Scientist: The target is an HTH bat-type domain-containing protein.

Target sequence: MPHTKLIVTIPEETWIHGVSTAHPDIEFTVVATLAGETTGIALLECTASNGSEVLVDIERREDVTDLDLLWTHDDELLLQVETEAPVLLTPVWRTGVLPQTPFVVRDGEVTWELTTTSGRLSRLGDRLADAEIRFDIEYVRTFGTDFASHLLTDRQRQLVLAAFERGYYATPRTATLTEVAESVGISKATASDTLHRAEGRIIDWFIGEHVTNDGGTDRPLD

Starting binder: DKYPIIKGLIYSDNGLSLILEAYPNKDFEILKDVMVEIYMKMRKGMSPRKAVEEVAKKYKVIII

Predicted starting complex, target first:
């Protein structure tokens, strides 16, 4: 599965573009994010001798609804920043391609490292272009990797394997959904949702690699 | 389900991408604490899988 490094130009209206360009010598390391229905939270670290100025600059941004300083030691800060409508991650979210965390923001640019299929990478590029977000691909490398660990979450993979091994996908079935759910210690409703999401990711990959990419997909040559 | 749900966790060869979803939004505050605690355990050297497992158990969070 390809490993790709993207340099993305952050939209100028975002708080992190404004703050990082005002402090171009500071690297802001995003270590985690949380998305809600209308809000997003970024957990980030930076080292700044002018930490008070950085905090004020973040708090003044119109798209920032809350700022918490969770931890500080010397010049090192751990910040939790809440925003409405987190524009930068929306294209990423909708493709199901997630950058590795931590990732670095500096001087209005973010560096993302991604391990995904060629079809998903192409869709991410299309979504970024539709949002008028500029990016450059710095490299693409292909390594022998466990495809399942990058396509599916650990829980999705565990459940798909349990379902497959028990014959849930057989015709006729040799296991019910209830039996599969019990084997991994979750409710039937959770198993149904988890399998549906996993199946969706697998089908989306299959269609992207073998149906819509007119034979020009990044076929496994590795 | 009666427990908060983490969605979209993806492990890589180099660790865990901590990009979480809170749907429905009622679990947002709990998942903020979950996110921070997972990160702090990983920062102290705990493996990503163990950090997620321990914190999910503590907060009774279901991972999808």
């Amino acid at each position: 599965m390809p490993h790709t490094k993207l340099i993305v130009t952050i939209p100028e209206e975002t708080w992190i573009h404004g703050v990082s360009t005002a402090h171009p010598d500071i690297e802001f390391t995003v270590v985690a994010t949380l998305a809600g229905e209308t809000t997003g939270i970024a957990l980030l670290e930076c080292t700044a001798s002018n930490g008070s100025e950085v905090l004020v600059d973040i708090e003044r941004r119109e798209d920032v609804t809350d700022l918490d300083l969770l931890w500080t030691h010397d010049d090192e800060l751990l910040l939790q920043v809440e925003t409405e409508a987190p524009v930068l991650l929306t294209p990423v979210w909708r493709t199901g391609v997630l950058p590795q965390t931590p990732f670095v923001v500096r001087d209005g640019e973010v560096t993302w490292e991604l391990t995904t299929t060629s079809g998903r990478l192409s869709r991410l590029g299309d979504r970024l272009a539709d949002a008028e977000i500029r990016f450059d691909i710095e490299y693409v490398r292909t390594f022998g990797t466990d495809f399942a660990s990058h396509l599916l979450t650990d829980r999705q993979r565990q459940l798909v394997l349990a379902a497959f091994e028990r014959g849930y996908y057989a015709t006729p079935r040799t296991a019910t959904l209830t039996e599969v759910a019990e084997s991994v210690g979750i409710s039937k409703a959770t198993a149904s949702d988890t399998l549906h999401r996993a199946e969706g990711r697998i089908i989306d990959w299959f269609i992207g690699e073998h149906v819509t990419n007119d034979g020009g997909t990044d076929r496994p040559l590795d | 389900d009666k427990y908060p749900i983490i969605k979209g966790l993806i492990y890589s060869d180099n660790g865990l991408s901590l990009i979480l979803e809170a749907y429905p939004n009622k679990d947002f505050e709990i998942l903020k604490d979950v996110m921070v605690e997972i990160y702090m355990k990983m920062r102290k050297g705990m493996s990503p899988r163990k950090a997620v497992e321990e914190v999910a158990k503590k907060y009774k969070v279901i991972i999808i």

Colleague: All the structures and binding outcomes here come from computation, and none is a measurement.

Scientist: Is the binder variant with Asp1Glu and Lys32Ser going to bind the target worse?

Colleague: Yes, it is predicted to bind worse, so the starting design remains the baseline. Lys32, on the binder's first helix, lies against the target's Leu34 and Ile41. The short serine only grazes them, and the binder docks differently. Position 1 makes no lasting contact either way, so losing lysine's long carbon chain is the likelier cause.

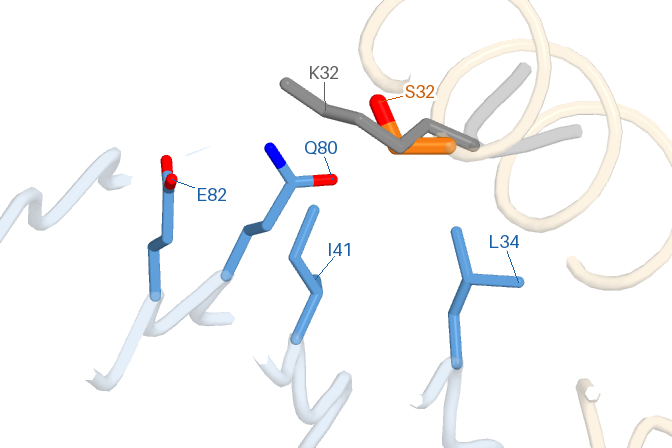
Lys32Ser near the target's Leu34, Ile41 and Gln80, with the old side chain gray, the new one orange and target residues blue. Throughout, dashed lines are the polar contacts of just the one model drawn; the discussion ignores those that don't recur across predictions.

Scientist: Would ordering Leu18Thr with Tyr39Phe give me a better binder than I have now?

Colleague: No, a far worse one, by prediction. Leu18, on the binder's third strand, rests on the target's Ala32 and makes backbone hydrogen bonds to Thr33 and Thr101; threonine keeps only a faint touch on Thr33. On the helix, Phe39 retains tyrosine's packing but lacks the hydroxyl that bonds to the target's Glu45. Either loss could contribute.

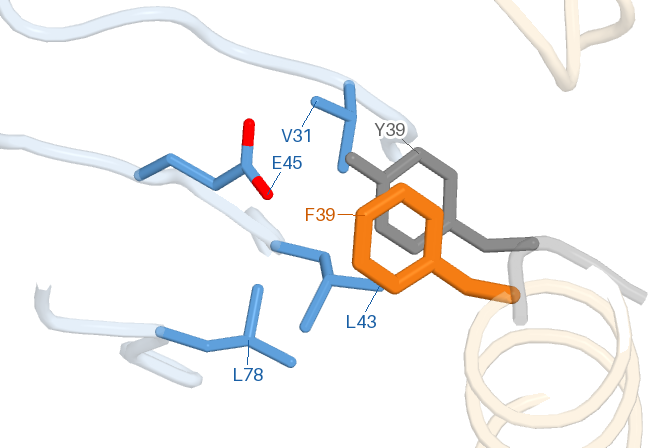
Tyr39Phe beside the target's Val31, Leu43, Glu45 and Leu78.

Scientist: Identify the impact of Asp1Asn, Tyr11Trp, Val36Thr and Arg43Asn on binding strength.

Colleague: Predicted strength falls sharply, and no reliable complex emerges. In the baseline, binder positions 1 and 11 have no steady contact, but Val36 sits against the target's Leu43 and Leu70, and Arg43 forms salt bridges with Glu45 and Glu76. Putting a hydroxyl among leucines and removing that positive charge are both plausible costs.

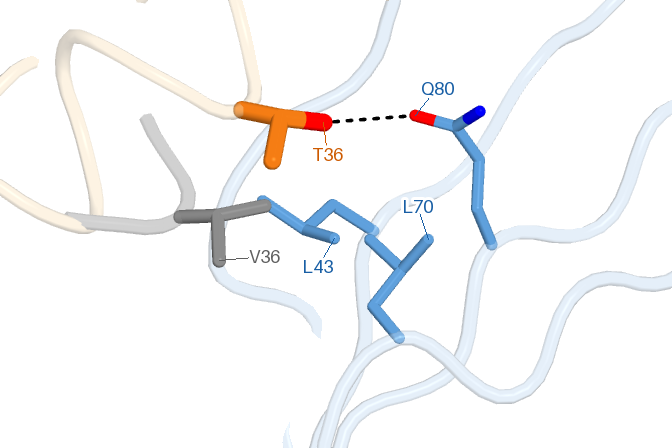
Val36Thr near the target's Leu43, Leu70 and Gln80.

Scientist: True or false: the variant with Leu9Tyr, Leu31Phe, Met35Ile and Arg43Glu would outperform the baseline.

Colleague: False, it is expected to underperform. The binder's Phe31 and Ile35 preserve the helix's packing on the target's Leu34, and Tyr9 just brushes Leu98. Glu43, however, loses arginine's salt bridges and its contact with the target's Trp71, and the binder shifts. An acid facing glutamates is my main suspect, though it isn't tested alone.

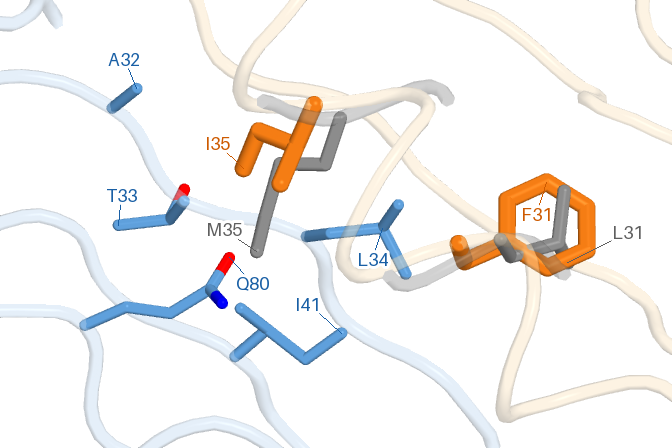
Met35Ile and Leu31Phe near the target's Ala32, Thr33, Leu34 and Ile41, with the old binder laid onto the new pose.

Scientist: Tyr11Leu with Leu20Val: keep or toss, binding-wise?

Colleague: Either. Modelled binding is about the same, and the baseline stays. Binder position 11 remains out of contact. Val20, on the third strand, still meets the target's Leu34 and pairs with the Ala35 backbone, while trading a backbone bond to Thr33 for one to Trp93. A smaller hydrophobic side chain seems tolerable here.

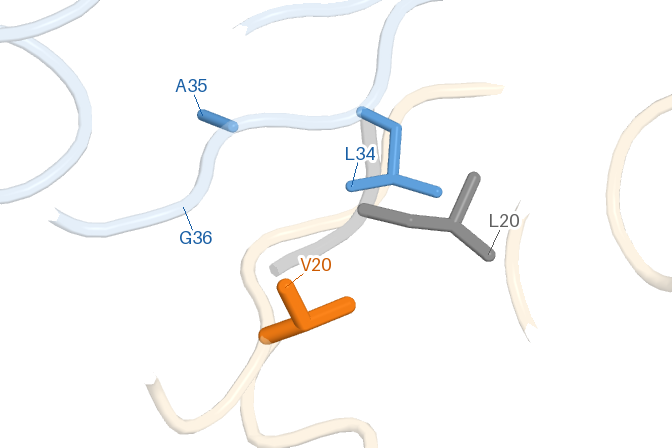
Leu20Val beside the target's Leu34, Ala35 and Gly36, with the old binder laid onto the new pose.

Scientist: Is the Asp13His, Asn14Arg, Glu21Ser and Lys32Phe variant going to bind worse?

Colleague: Yes, far worse in the prediction, with no trustworthy placement. Binder residues 13, 14 and 21 only skim the target in the baseline, whereas Lys32 packs against its Leu34 and Ile41. A rigid ring may not fit where a flexible chain does, but the other substitutions could share the blame.

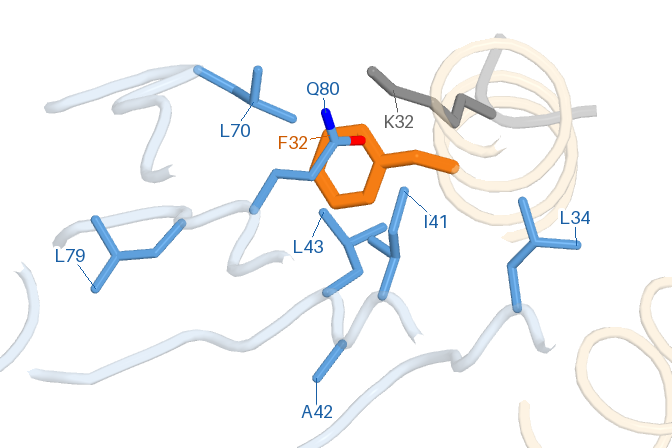
Lys32Phe near the target's Leu34, Ile41 and Gln80, with the variant laid onto the earlier design's pose.

Scientist: Would ordering Tyr11Phe, Ile19Leu, Glu21Gln and Asn25Asp give me a better binder?

Colleague: No, the prediction is an equivalent one, so the baseline holds. On the binder's strand, Leu19 keeps isoleucine's contacts with the target's Leu98, Pro99 and Thr101 and adds Thr33 and Trp93. Gln21 also settles against Trp93, while Phe11 stays clear. But Asp25 brings a negative charge near the target's Glu37, so gains and costs may cancel.

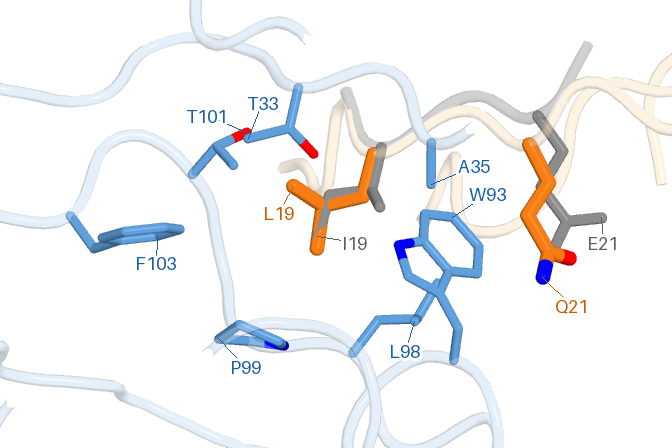
Ile19Leu and Glu21Gln near the target's Thr33, Trp93, Leu98, Pro99 and Thr101.

Scientist: Identify the impact of Tyr39Ile and Met40Leu on binding strength.

Colleague: Computed strength increases, and this becomes the baseline. Ile39 gives up tyrosine's hydrogen bond to the target's Glu45, but keeps Val31 and Leu43 and adds Ala32 and Leu78. The binder shifts, bringing its Met35 onto the target's Leu43, while position 40 still only grazes Leu78. I infer that a compact, branched side chain suits this nonpolar patch better than a ring.

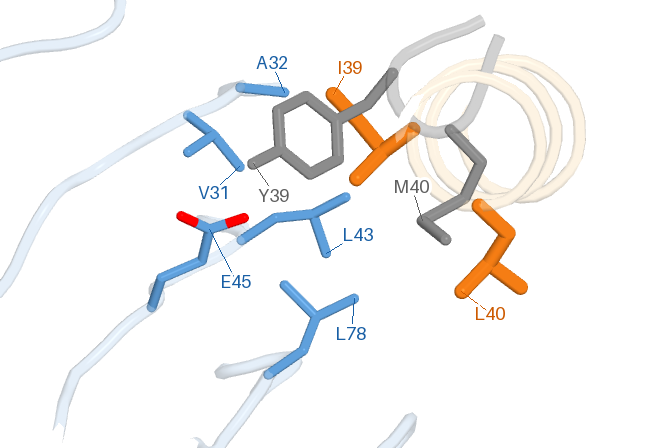
Tyr39Ile and Met40Leu near the target's Val31, Ala32, Leu43, Glu45 and Leu78.

Scientist: True or false: Tyr23Lys with Ile39Tyr would outperform this baseline.

Colleague: False, it is predicted to underperform. Tyr39 regains the hydrogen bond to the target's Glu45 but loses Ala32. In a binder loop, Tyr23 lies against the target's Gly36 and Glu37, whereas lysine finds no steady partner. The result fits a preference for isoleucine at 39, though the loop change may also matter.

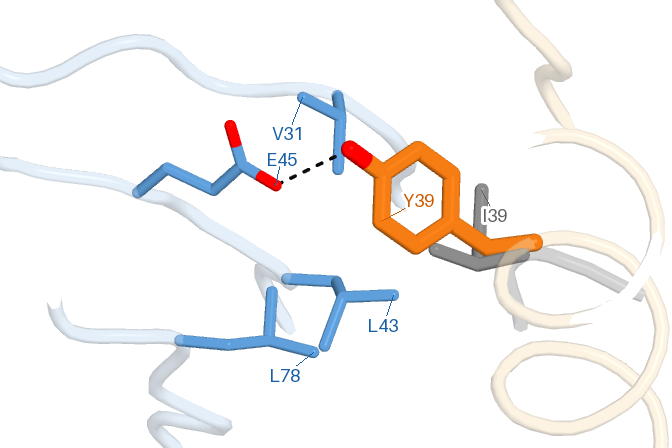
Ile39Tyr beside the target's Val31, Leu43, Glu45 and Leu78, with the old binder laid onto the new pose.

Scientist: Ser17Gln, Ile19Tyr, Tyr23Met and Pro24Lys: keep or toss?

Colleague: Toss; predicted binding is much poorer, and the docking is uncertain. The baseline's Ser17 bonds to the target's Thr101 backbone, and Ile19 rests on the loop from Leu98 to Thr101. Larger side chains might crowd that loop, but with binder positions 23 and 24 also changing near the target's Glu37, the cause is unresolved.

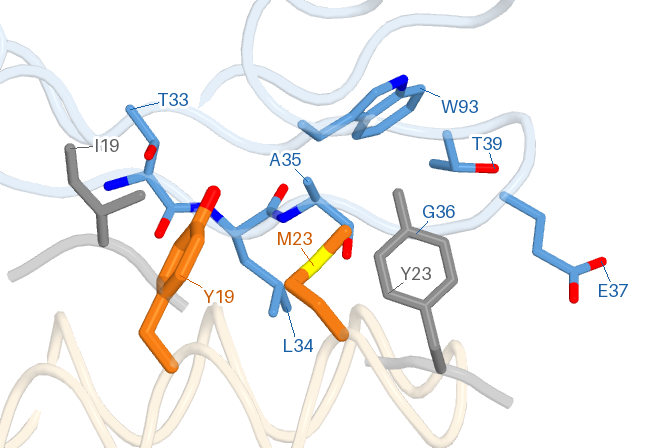
Ile19Tyr and Tyr23Met near the target's Thr33, Gly36, Glu37 and Trp93, with the variant laid onto the earlier design's pose.

Scientist: Is the Leu18Gln and Phe28Ile variant going to bind worse?

Colleague: Yes, it is expected to be far worse, and no convincing pose appears. The baseline's Phe28, on the helix, covers the target's Leu34, Gly36, Thr39 and Ile41, a spread that isoleucine probably cannot span. Gln18 also puts a polar group where leucine meets the target's Ala32. Both may weaken hydrophobic packing.

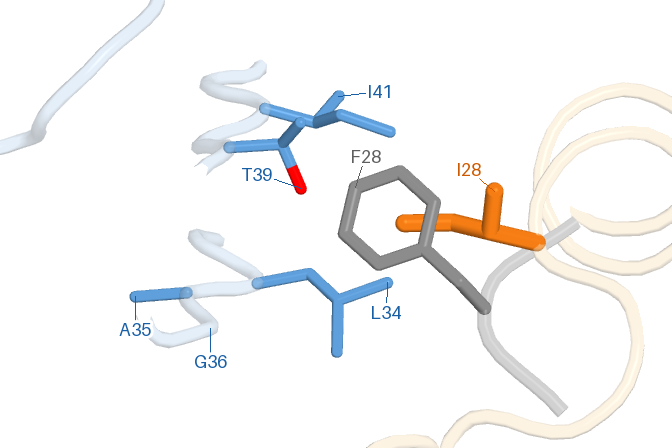
Phe28Ile near the target's Leu34, Gly36, Thr39 and Ile41.

Scientist: Would ordering Ile19Leu, Glu21Leu, Tyr23Asp and Val36His give me a better binder?

Colleague: No, a much worse one by prediction, without a dependable pose. Leu19 appeared earlier in a variant that tied, and position 21 barely reaches the target, so I suspect the others. Asp23 puts an acid where tyrosine meets the target's Glu37, and His36 puts a polar ring where valine meets Leu43 and Leu70.

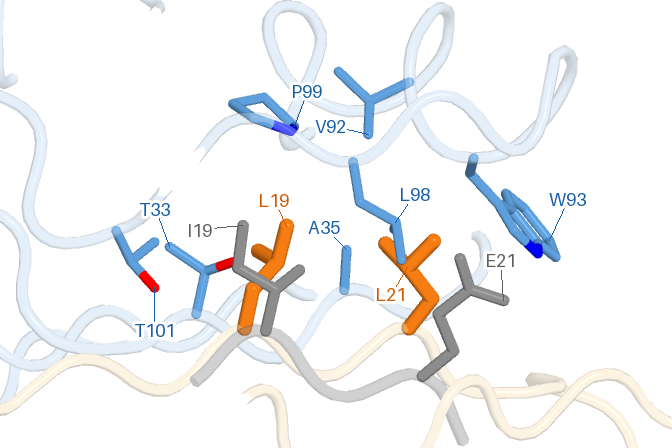
Ile19Leu and Glu21Leu near the target's Thr33, Ala35, Trp93 and Leu98.

Scientist: Identify the impact of Ser17Asp and Ile19Met on binding strength.

Colleague: Modelled strength decreases. Asp17 keeps serine's contact with the target's Gln100 and its bond to the Thr101 backbone. Met19 holds Leu98 and Pro99 but loses Thr101. Partly burying a charge could be costly, but these small contact changes don't clearly explain the decline.

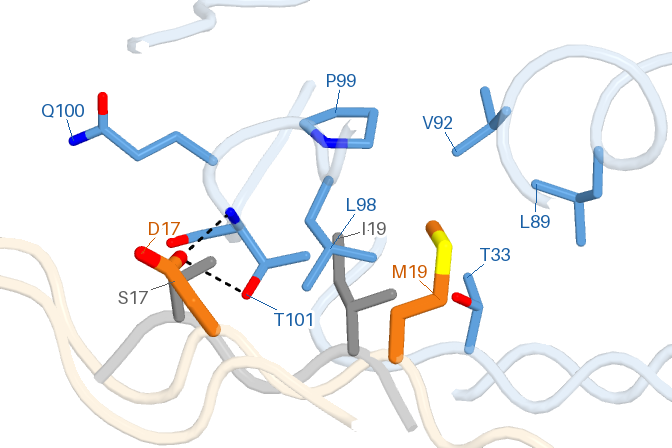
Ile19Met and Ser17Asp beside the target's Leu98, Pro99, Gln100 and Thr101.

Scientist: True or false: Leu18Met, Leu20Trp, Glu21Lys and Leu40Ile would outperform the baseline.

Colleague: False, the variant is predicted to underperform. Trp20 spreads over the target's Leu34, Ala35 and Gly36, but the strand pairing slips. Met18 moves from the target's Ala32 to Leu34, and the binder's Ser17 loses Gln100 and Thr101. Lys21 and Ile40 make little or no contact. The altered strand side chains may be forcing a poorer alignment.

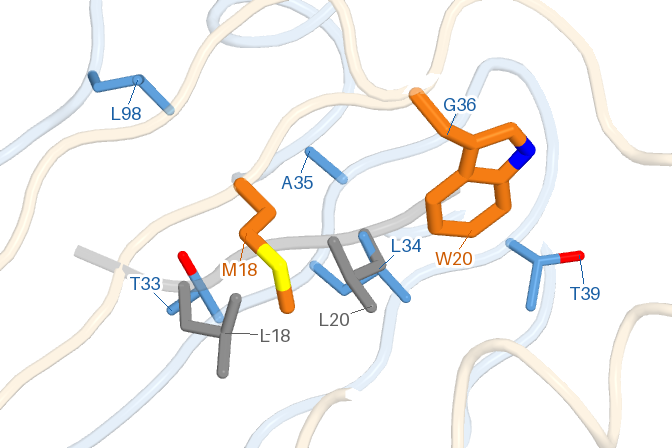
Leu20Trp and Leu18Met along the target's Thr33 to Gly36, with the old binder laid onto the new pose.

Scientist: Phe28Ser with Lys32Asn: keep or toss?

Colleague: Toss; computed binding worsens. Ser28 makes a hydrogen bond to the target's Glu82 but abandons the patch around Leu34 and Ile41. Asn32 keeps the target's Gln80 and loses Ile41, and the binder shifts. The new polar bond apparently cannot replace the helix's lost packing.

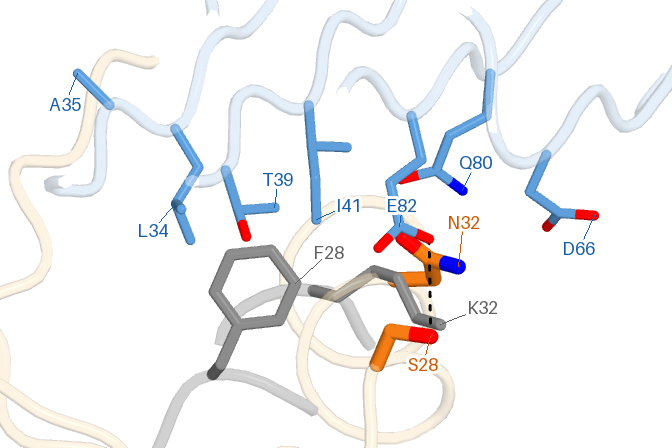
Lys32Asn and Phe28Ser near the target's Leu34, Ile41, Gln80 and Glu82.

Scientist: Is the Ile19Asn and Pro24Asn variant going to bind worse?

Colleague: No, it is predicted to bind better and becomes the baseline. Asn19 still touches the target's Leu98, and now hydrogen-bonds to Thr33 and the Pro99 backbone. Position 24 only skims the target's Glu37 before and after, while the binder's Tyr23 and Asn25 lose contacts there. Asparagine's amide, linking the target's strand and loop, is the likelier source of the gain.

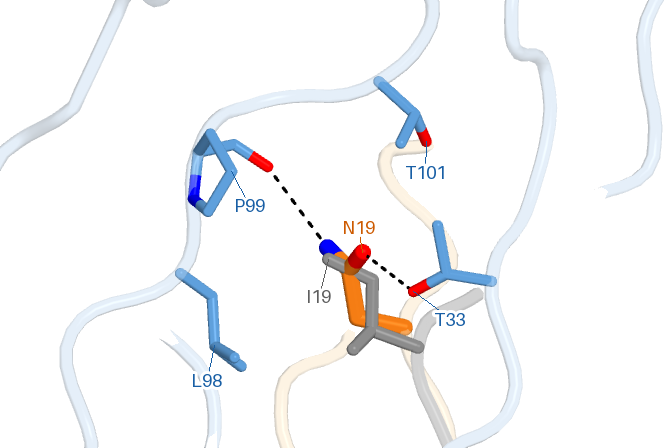
Ile19Asn among the target's Thr33, Leu98, Pro99 and Thr101.

Scientist: Would ordering Leu18Ile, Leu31Glu, Lys32Arg and Ile64Gln give me a better binder than I have now?

Colleague: Yes, a better one by prediction, and all are carried forward. Ile18 preserves the packing on the target's Ala32 and the backbone bonds. Glu31 still meets Leu34, Arg32 still meets Ile41 and Gln80, and Gln64 stays clear. The binder's Glu21 gains contact with the target's Trp93. Isoleucine's branching may favor the strand shape, but such similar contacts leave the gain largely unexplained.

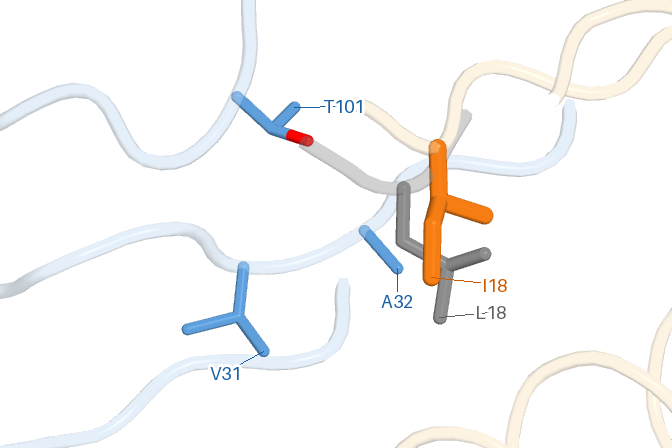
Leu18Ile beside the target's Val31, Ala32 and Thr101.

Scientist: Which design is best overall, and what does this target want?

Colleague: That last variant, which is predicted to bind far better than the start, with a confidently modelled interface.

Final binder: DKYPIIKGLIYSDNGLSINLEAYNNKDFEIERDVMVEIILKMRKGMSPRKAVEEVAKKYKVIIQ

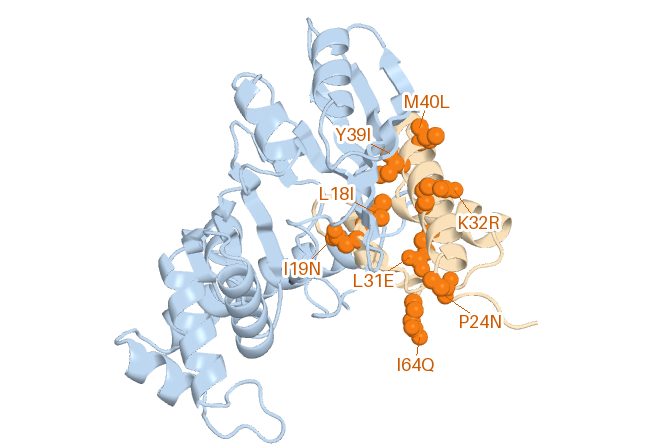
The final complex, with the target pale blue, the binder pale orange and side chains that differ from the start as orange spheres.

The predictions favor a binder strand, positions 18 to 22, paired with the target's backbone at Thr33 and Ala35. They favor serine at 17, isoleucine or leucine at 18, asparagine at 19 to link the target's Thr33 and Pro99, and a modest hydrophobic side chain at 20.

On the helix, they favor Phe28, Met35, Val36 and Ile39 covering the target's nonpolar surface around Leu34, Ile41 and Leu43. Position 32 does best with long, flexible lysine or arginine, and position 43 with arginine facing the target's Glu45 and Glu76.

They disfavor polar residues at binder positions 18 and 36, smaller ones at 28 and 32, rings at 32 and 39, and losing the positive charge at 43. These preferences are inferences, because every variant changes more than one residue.